# Edits to an antibody Fv against a Sulfitobacter Lrp/AsnC ligand binding domain-containing protein

Target sequence: MSTCVFIQIRCTPGSTYRVAEAIALREIHSELYSTSGDFDLLMKLYIPAGEDVGVYINDKLLDIEGIERSLTTMTFKVF

Starting Fv: VH: QVQLKESGPGLVAPSQSLSITCTVSGFSITDNRLHWVRQPPGKGLEWLGVIGLMDIIAYNSALMSRLSINRDNSKSQVFLKLNSLQTDDTAIYYCARSDTPDSRGLDYWGQGTLVTVSA VL: DIQMTQSPASLSASVGETVTITCRASENVKKYLAWYQHKQGKSPQLLVYNANKLEEGVPSRFSGSGSGTQFSLKINSLQPEDFGSYYCQHTFSAPGTFGGGTKLEIK

Co-folded model of the target and the binder:
Amino acid sequence: MSTCVFIQIRCTPGSTYRVAEAIALREIHSELYSTSGDFDLLMKLYIPAGEDVGVYINDKLLDIEGIERSLTTMTFKVF
Amino acid sequence: QVQLKESGPGLVAPSQSLSITCTVSGFSITDNRLHWVRQPPGKGLEWLGVIGLMDIIAYNSALMSRLSINRDNSKSQVFLKLNSLQTDDTAIYYCARSDTPDSRGLDYWGQGTLVTVSA
Amino acid sequence: DIQMTQSPASLSASVGETVTITCRASENVKKYLAWYQHKQGKSPQLLVYNANKLEEGVPSRFSGSGSGTQFSLKINSLQPEDFGSYYCQHTFSAPGTFGGGTKLEIK
């Protein structure tokens, strides 16, 4: 029905918590964490059935000011 | 089956506080977003607030100084509190669900509970 | 907050006519707009989500269109049971605000 994806988000320096708050108000994530390494946030979300994954992410996530880049990982099977 | 039901005080005096409980079944309030909406007599729907995943809460900016939303996951209940009541807070109060993922708007609503603020 | 402006505020039409209700958002909400029917004494009922998707069980005479800031709900071949109030709501972000409503009266 819905597709589970994970998105790693790199934020402009100093903007991570502001970006996280903006994501929360878009009401798209099921889980959202701050992380170490090359990315600042890790998000789990479900793409609604019948939605184009790329369009949904562009519409709901990627227009948020402070996102430098993102990496989407599609999932296929839960074990 | 998904169900929501509001329980409130009916009649409340001005300057006091209003408390309403939304009891749900058929879905998890930790995996969904639960919204509050009211309709004053003769007026339209007014969005009040939401409690969502990871306890993220948002409020109607005009009312946020007087509103609070909380939940008790073990009882499948969400609570609305509105302080410093005025007579124009008289309304039918609804709780409603937006599914996760949240693309569908408010797909299930409670039946509503009338709260009258009067001396 | 994103403001939703809905028109007309009231509308009278005959059974069998086609009507259109419009909704304007103060900011770009992409396609994330829902329409509700609200009959007196009942809870609101979701009709359309994501601008043009019909909720399960809603008659096909209802259709939604638009994107960005301009949206419409069209009701073809009005039936007696279609009277009541209609509301748009953006679902792009919290706060998800409602339009002011349209009261539809059947002649």

At the start, VH lay against target residues A24, E27, S30 and E31, with CDR-H3 reaching S2, Y46 and P48. VL met L25, R26, E51 and the stretch from D59 to D63. Numbering is sequential along each chain, and residues without a VH or VL label belong to the target.

All structures and binding effects described here were computed, not measured. Each trial was compared with the template, the best design up to that point.

## 1. VH R33->F

VH R33, in CDR-H1, packed against E27, formed a salt bridge with it and hydrogen-bonded to its backbone. With phenylalanine there, binding was predicted to weaken, and the template stayed. The ring preserved only the packing, probably leaving the carboxylate short of a polar partner.

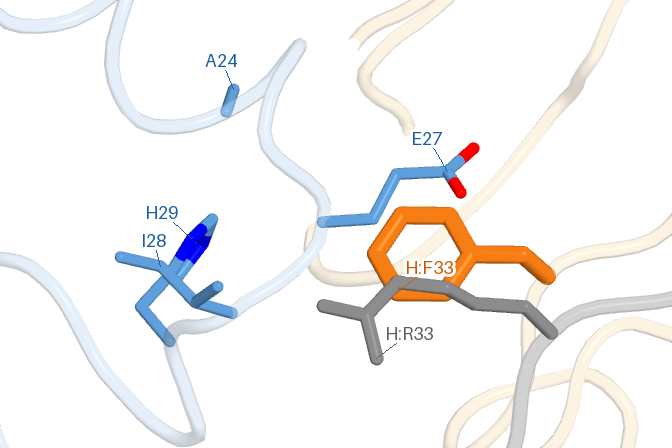
VH R33->F near target A24, E27, I28 and H29, with the old side chain gray, the new one orange and target residues blue. Throughout, dashed lines are the polar contacts of just the one model drawn; some don't hold up in repeat predictions, and the text doesn't count them.

## 2. VH G52->I + VH S98->K

Neither VH G52 (CDR-H2) nor VH S98 (CDR-H3) had a steady target contact. For the pair of edits, predicted binding was higher, and both entered the template. VH I52 packed on L25, while VH K98 packed on E27 and formed a salt bridge with it. VH H35 gained a hydrogen bond to E27, though VH R33 lost its bond to that residue's backbone. Hydrophobic contact and charge pairing were both plausible contributors, and this trial could not separate them.

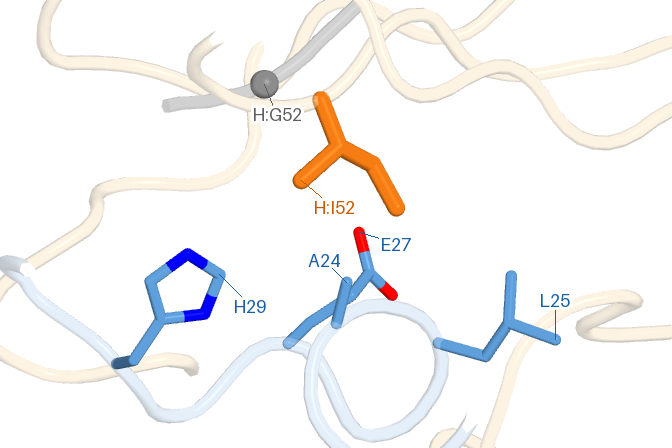
VH G52->I near target A24, L25, E27 and H29.

## 3. VL F92->W

VL F92, in CDR-L3, packed on R26 and hydrogen-bonded to K60 through its own backbone. The tryptophan variant was expected to bind less strongly and was dropped. The indole also reached D59, K60 and D63, but VL S93 stopped packing on R26. A bulky ring may have suited this charged patch poorly.

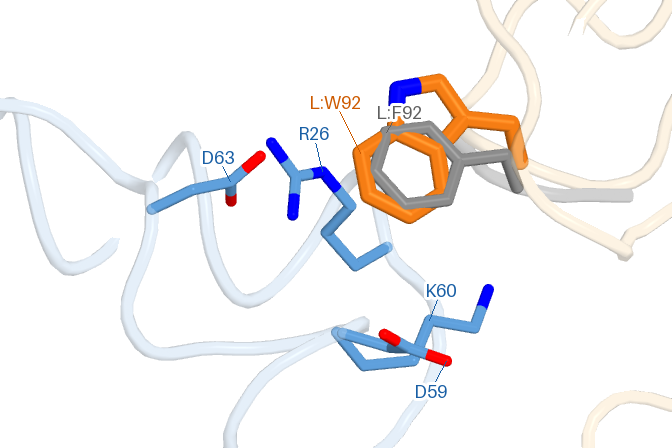
VL F92->W with target R26, D59, K60 and D63.

## 4. VH P101->R

VH P101, in CDR-H3, rested on Y46. Introduced into the template, arginine produced a predicted gain in binding and was carried forward. It still packed on Y46, its backbone hydrogen-bonded to S2, and VH T100 now touched S30. Removing proline may have let the loop settle more favorably.

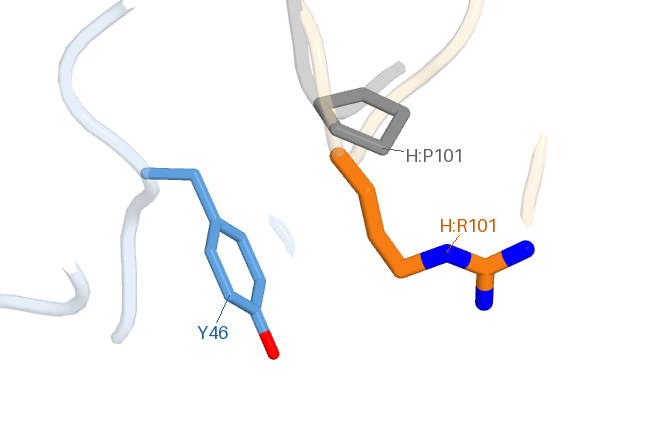
VH P101->R beside target Y46.

## 5. VH S103->D

VH S103, in CDR-H3, only grazed E27, P48 and Y56. The aspartate variant's computed binding was about equal to the template's, and it was not adopted. It packed on and hydrogen-bonded to Y56 and formed a salt bridge with K60. However, VH K98 now lay near the like-charged K60 and the VH R101 bond to S2 disappeared, possibly offsetting those gains.

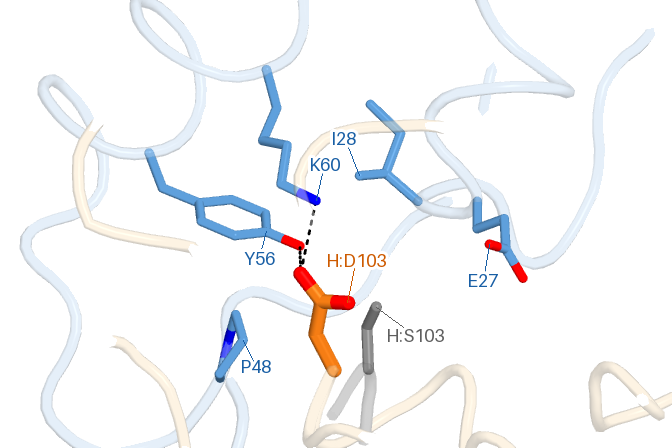
VH S103->D with target E27, I28, P48, Y56 and K60.

## 6. VL F92->Y

In the current template, VL F92 packed on R26 and K60 and retained its backbone bond to K60. With tyrosine, predicted binding persisted essentially unchanged, so phenylalanine remained. The new residue hydrogen-bonded to R26 and D63 but no longer packed on K60. These bonds perhaps did little more than replace bonds to water.

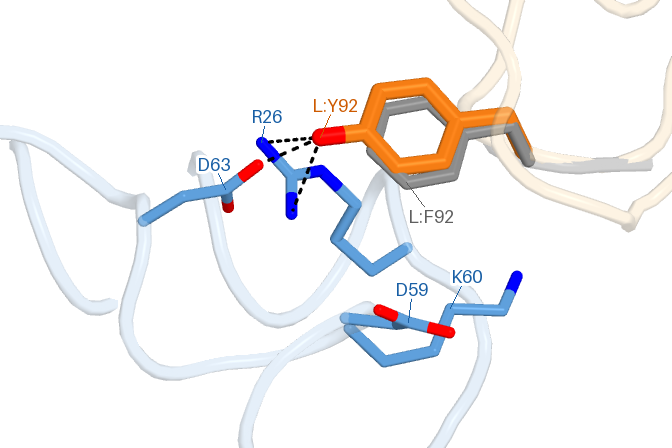
VL F92->Y with target R26, D59, K60 and D63.

## 7. VH D102->E

VH D102, in CDR-H3, made only slight contact with P48. For glutamate, modelled binding held steady, and the edit was set aside. The longer side chain merely brushed S2, P48 and A49, apparently finding no firm partner.

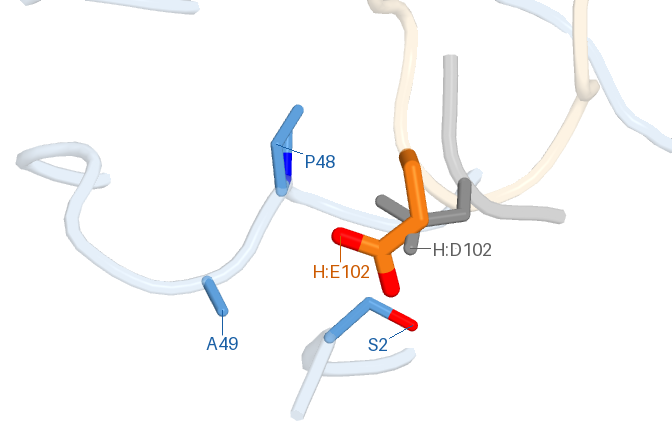
VH D102->E near target S2, P48 and A49.

## 8. VH H35->Y

VH H35, in CDR-H1, hydrogen-bonded to E27. Edited to tyrosine, the Fv was predicted to bind less strongly, and histidine was kept. Tyrosine preserved the bond and added packing on E27, while VH T100 lost contact with S30. The larger ring may have crowded the neighboring CDR-H3.

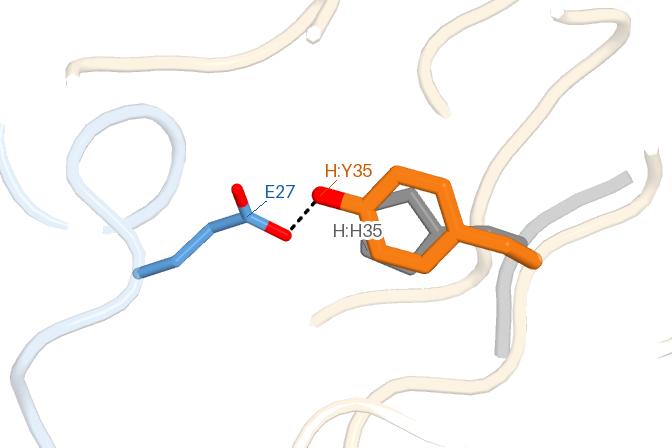
VH H35->Y beside target E27.

## 9. VH T100->P

VH T100, in CDR-H3, packed on S30. Proline produced a gain in computed binding and joined the template. It packed on I28 instead, and the gain came despite loss of the VH R101 bond to S2 and of VL F92 packing on K60. A compact, nonpolar ring probably suited I28 and may have steadied the loop.

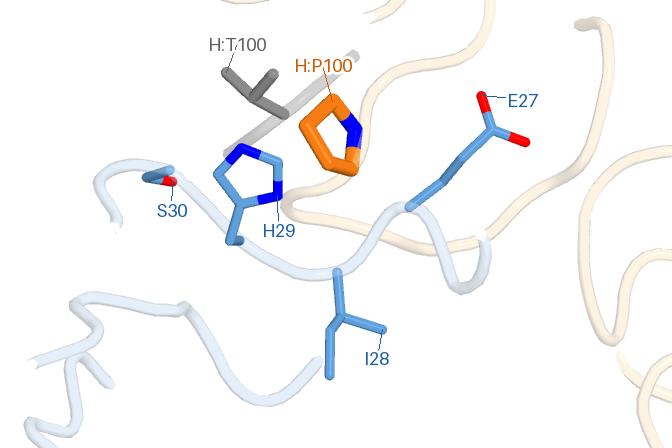
VH T100->P with target E27, I28, H29 and S30.

## 10. VL K30->H

VL K30, in CDR-L1, packed on D59 and formed a salt bridge with D63. The histidine variant was nearly indistinguishable from the template in predicted binding and was not retained. It gave up the salt bridge and hydrogen-bonded to D59, which lost its bond to VL Y32. VL F92 packed on K60 again, and the exchanges appeared to balance.

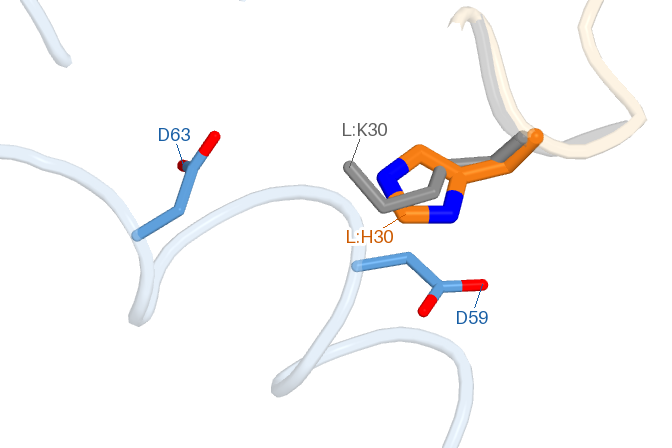
VL K30->H with target D59 and D63.

## 11. VL K31->Y

VL K31, in CDR-L1, formed a salt bridge with E51. When tyrosine replaced it, predicted binding weakened sharply, leaving the template as it was. Tyrosine packed on E51 and hydrogen-bonded to it, but VL Y32 lost its bond to D59 and VH R33 its packing on E27. A neutral donor was probably a poor substitute for positive charge on this acidic surface.

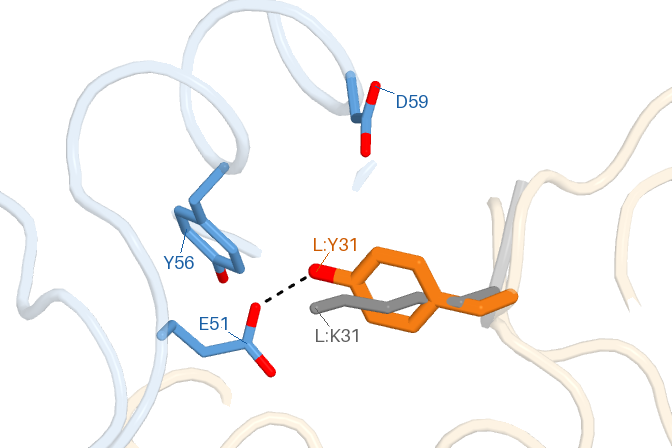
VL K31->Y with target E51, Y56 and D59.

## 12. VH I56->V

VH I56, in CDR-H2, packed on the helical residues E21 and A24. For valine, expected binding was about level, and isoleucine stayed. Valine packed on E21 and L25, suggesting that either branched side chain could cover this part of the helix.

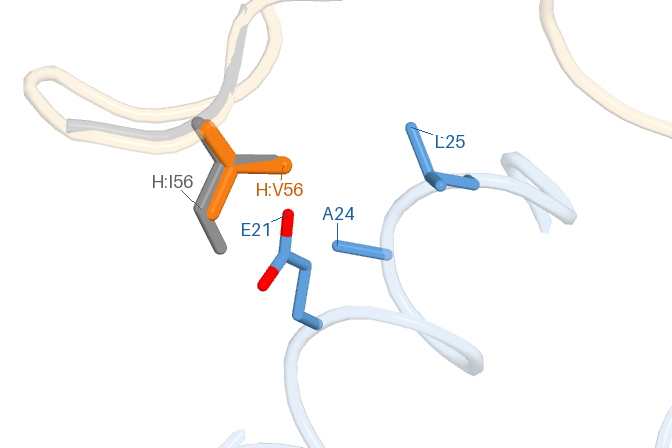
VH I56->V with target E21, A24 and L25.

## 13. VH S103->D

The edit from trial 5 was applied to the newer template, where VH S103 hydrogen-bonded to Y56. The variant was predicted to bind about as strongly, and serine again remained. Aspartate exchanged that bond for a salt bridge with K60, seemingly an even trade.

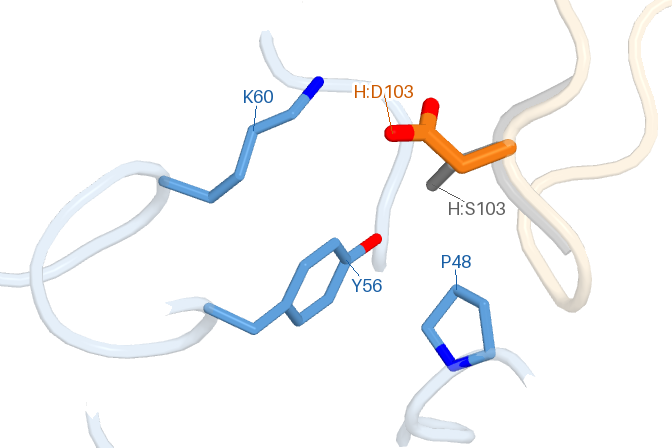
VH S103->D with target P48, Y56 and K60.

## 14. VH I52->T

VH I52 now packed on both A24 and L25. Threonine produced a loss in predicted binding and was discarded. It scarcely reached A24, while VH I56 lost its packing on E21 and VH P100 its packing on I28. The shorter, polar side chain probably left the hydrophobic patch underfilled.

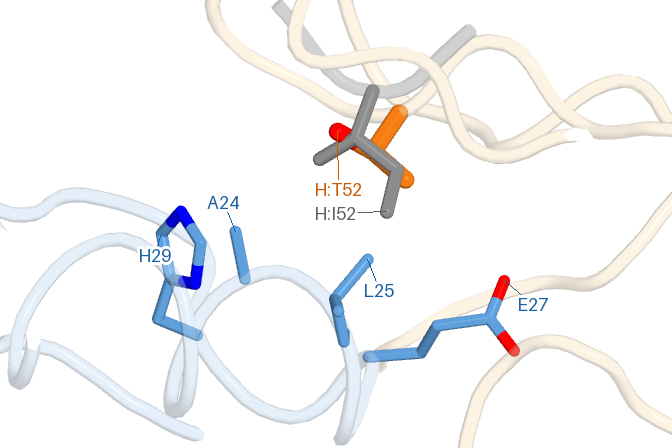
VH I52->T with target A24, L25, E27 and H29.

## 15. VH I52->A

Alanine next replaced the same isoleucine against A24 and L25. Set against the template, its computed binding was inferior, so isoleucine was retained. Alanine only skimmed A24, and new packing of VL A94 on L25 did not compensate. Together with the threonine result, this suggested that nonpolar bulk mattered here and that VH I52 had contributed in trial 2.

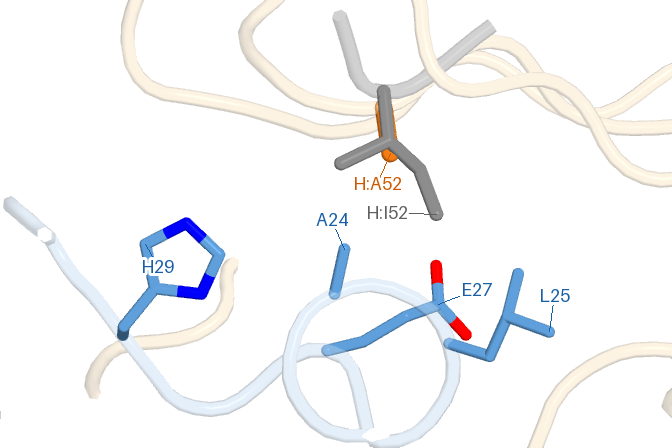
VH I52->A with target A24, L25, E27 and H29.

## 16. VH R101->P

VH R101 packed on Y46, and this edit restored the starting residue. Binding was predicted to weaken greatly, and arginine stayed. Proline also packed on Y46, but VH P100 lost I28 and VL N50 lost a hydrogen bond to E51. As in trial 4, proline may have constrained the loop unfavorably, here perhaps more so beside another proline.

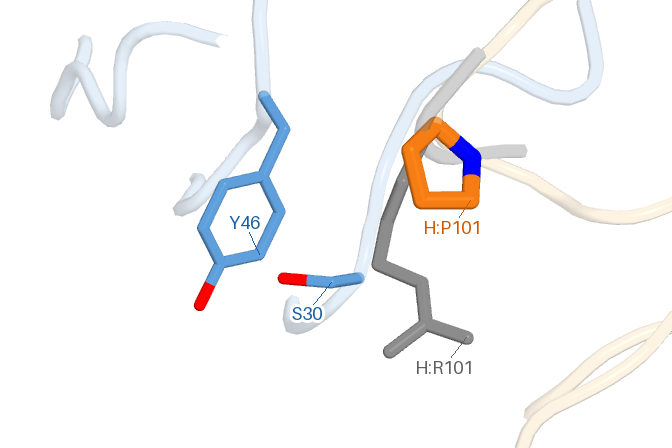
VH R101->P with target S30 and Y46.

## 17. VH P100->R

VH P100 packed on I28. For arginine, modelled binding was far lower, and the template was unchanged. Arginine hydrogen-bonded to S30 but gave up I28. Like the original threonine, it lacked proline's rigidity and nonpolar contact, and its length and charge may have added to the cost.

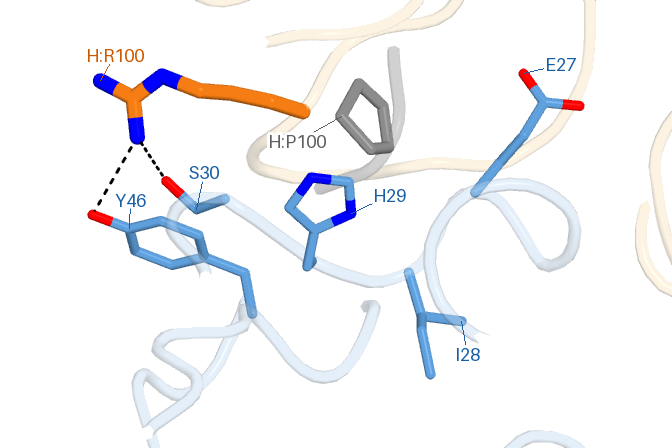
VH P100->R with target E27, I28, H29, S30 and Y46.

## Final design and the preferences of the site

The best design came from trial 9 and carried VH G52->I + VH S98->K + VH T100->P + VH P101->R. It was predicted to bind far better than the starting Fv, with a confidently modelled interface.

Final Fv: VH: QVQLKESGPGLVAPSQSLSITCTVSGFSITDNRLHWVRQPPGKGLEWLGVIILMDIIAYNSALMSRLSINRDNSKSQVFLKLNSLQTDDTAIYYCARKDPRDSRGLDYWGQGTLVTVSA VL: DIQMTQSPASLSASVGETVTITCRASENVKKYLAWYQHKQGKSPQLLVYNANKLEEGVPSRFSGSGSGTQFSLKINSLQPEDFGSYYCQHTFSAPGTFGGGTKLEIK

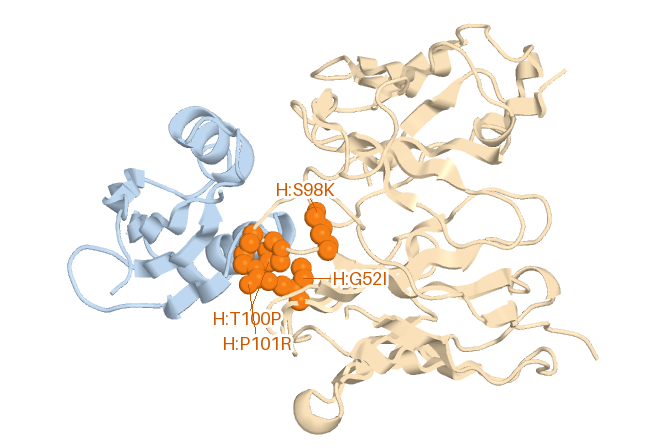
The final complex, with the target pale blue, the Fv pale orange and side chains that differ from the start as orange spheres.

The predictions favored positive or hydrogen-bonding side chains at the target's acidic residues. E27 was surrounded by VH R33, VH H35 and VH K98, although the lysine was never tested alone. E51 paired with VL K31 and VL K53, while D59 and D63 accepted lysine or histidine at VL 30 about equally.

Nonpolar contact was favored at A24, L25 and I28, with isoleucine at VH 52, isoleucine or valine at VH 56 and proline at VH 100. Beside Y46, arginine was preferred at VH 101. CDR-L3 held L25 and K60 through backbone hydrogen bonds, with phenylalanine or tyrosine at VL 92 against R26.

The predictions argued against aromatic replacements for VH R33 or VL K31, larger rings at VH 35 or tryptophan at VL 92, small residues at VH 52, arginine at VH 100 and proline at VH 101. Extra contacts alone, such as those from VH D103 or VL Y92, did not improve predicted binding.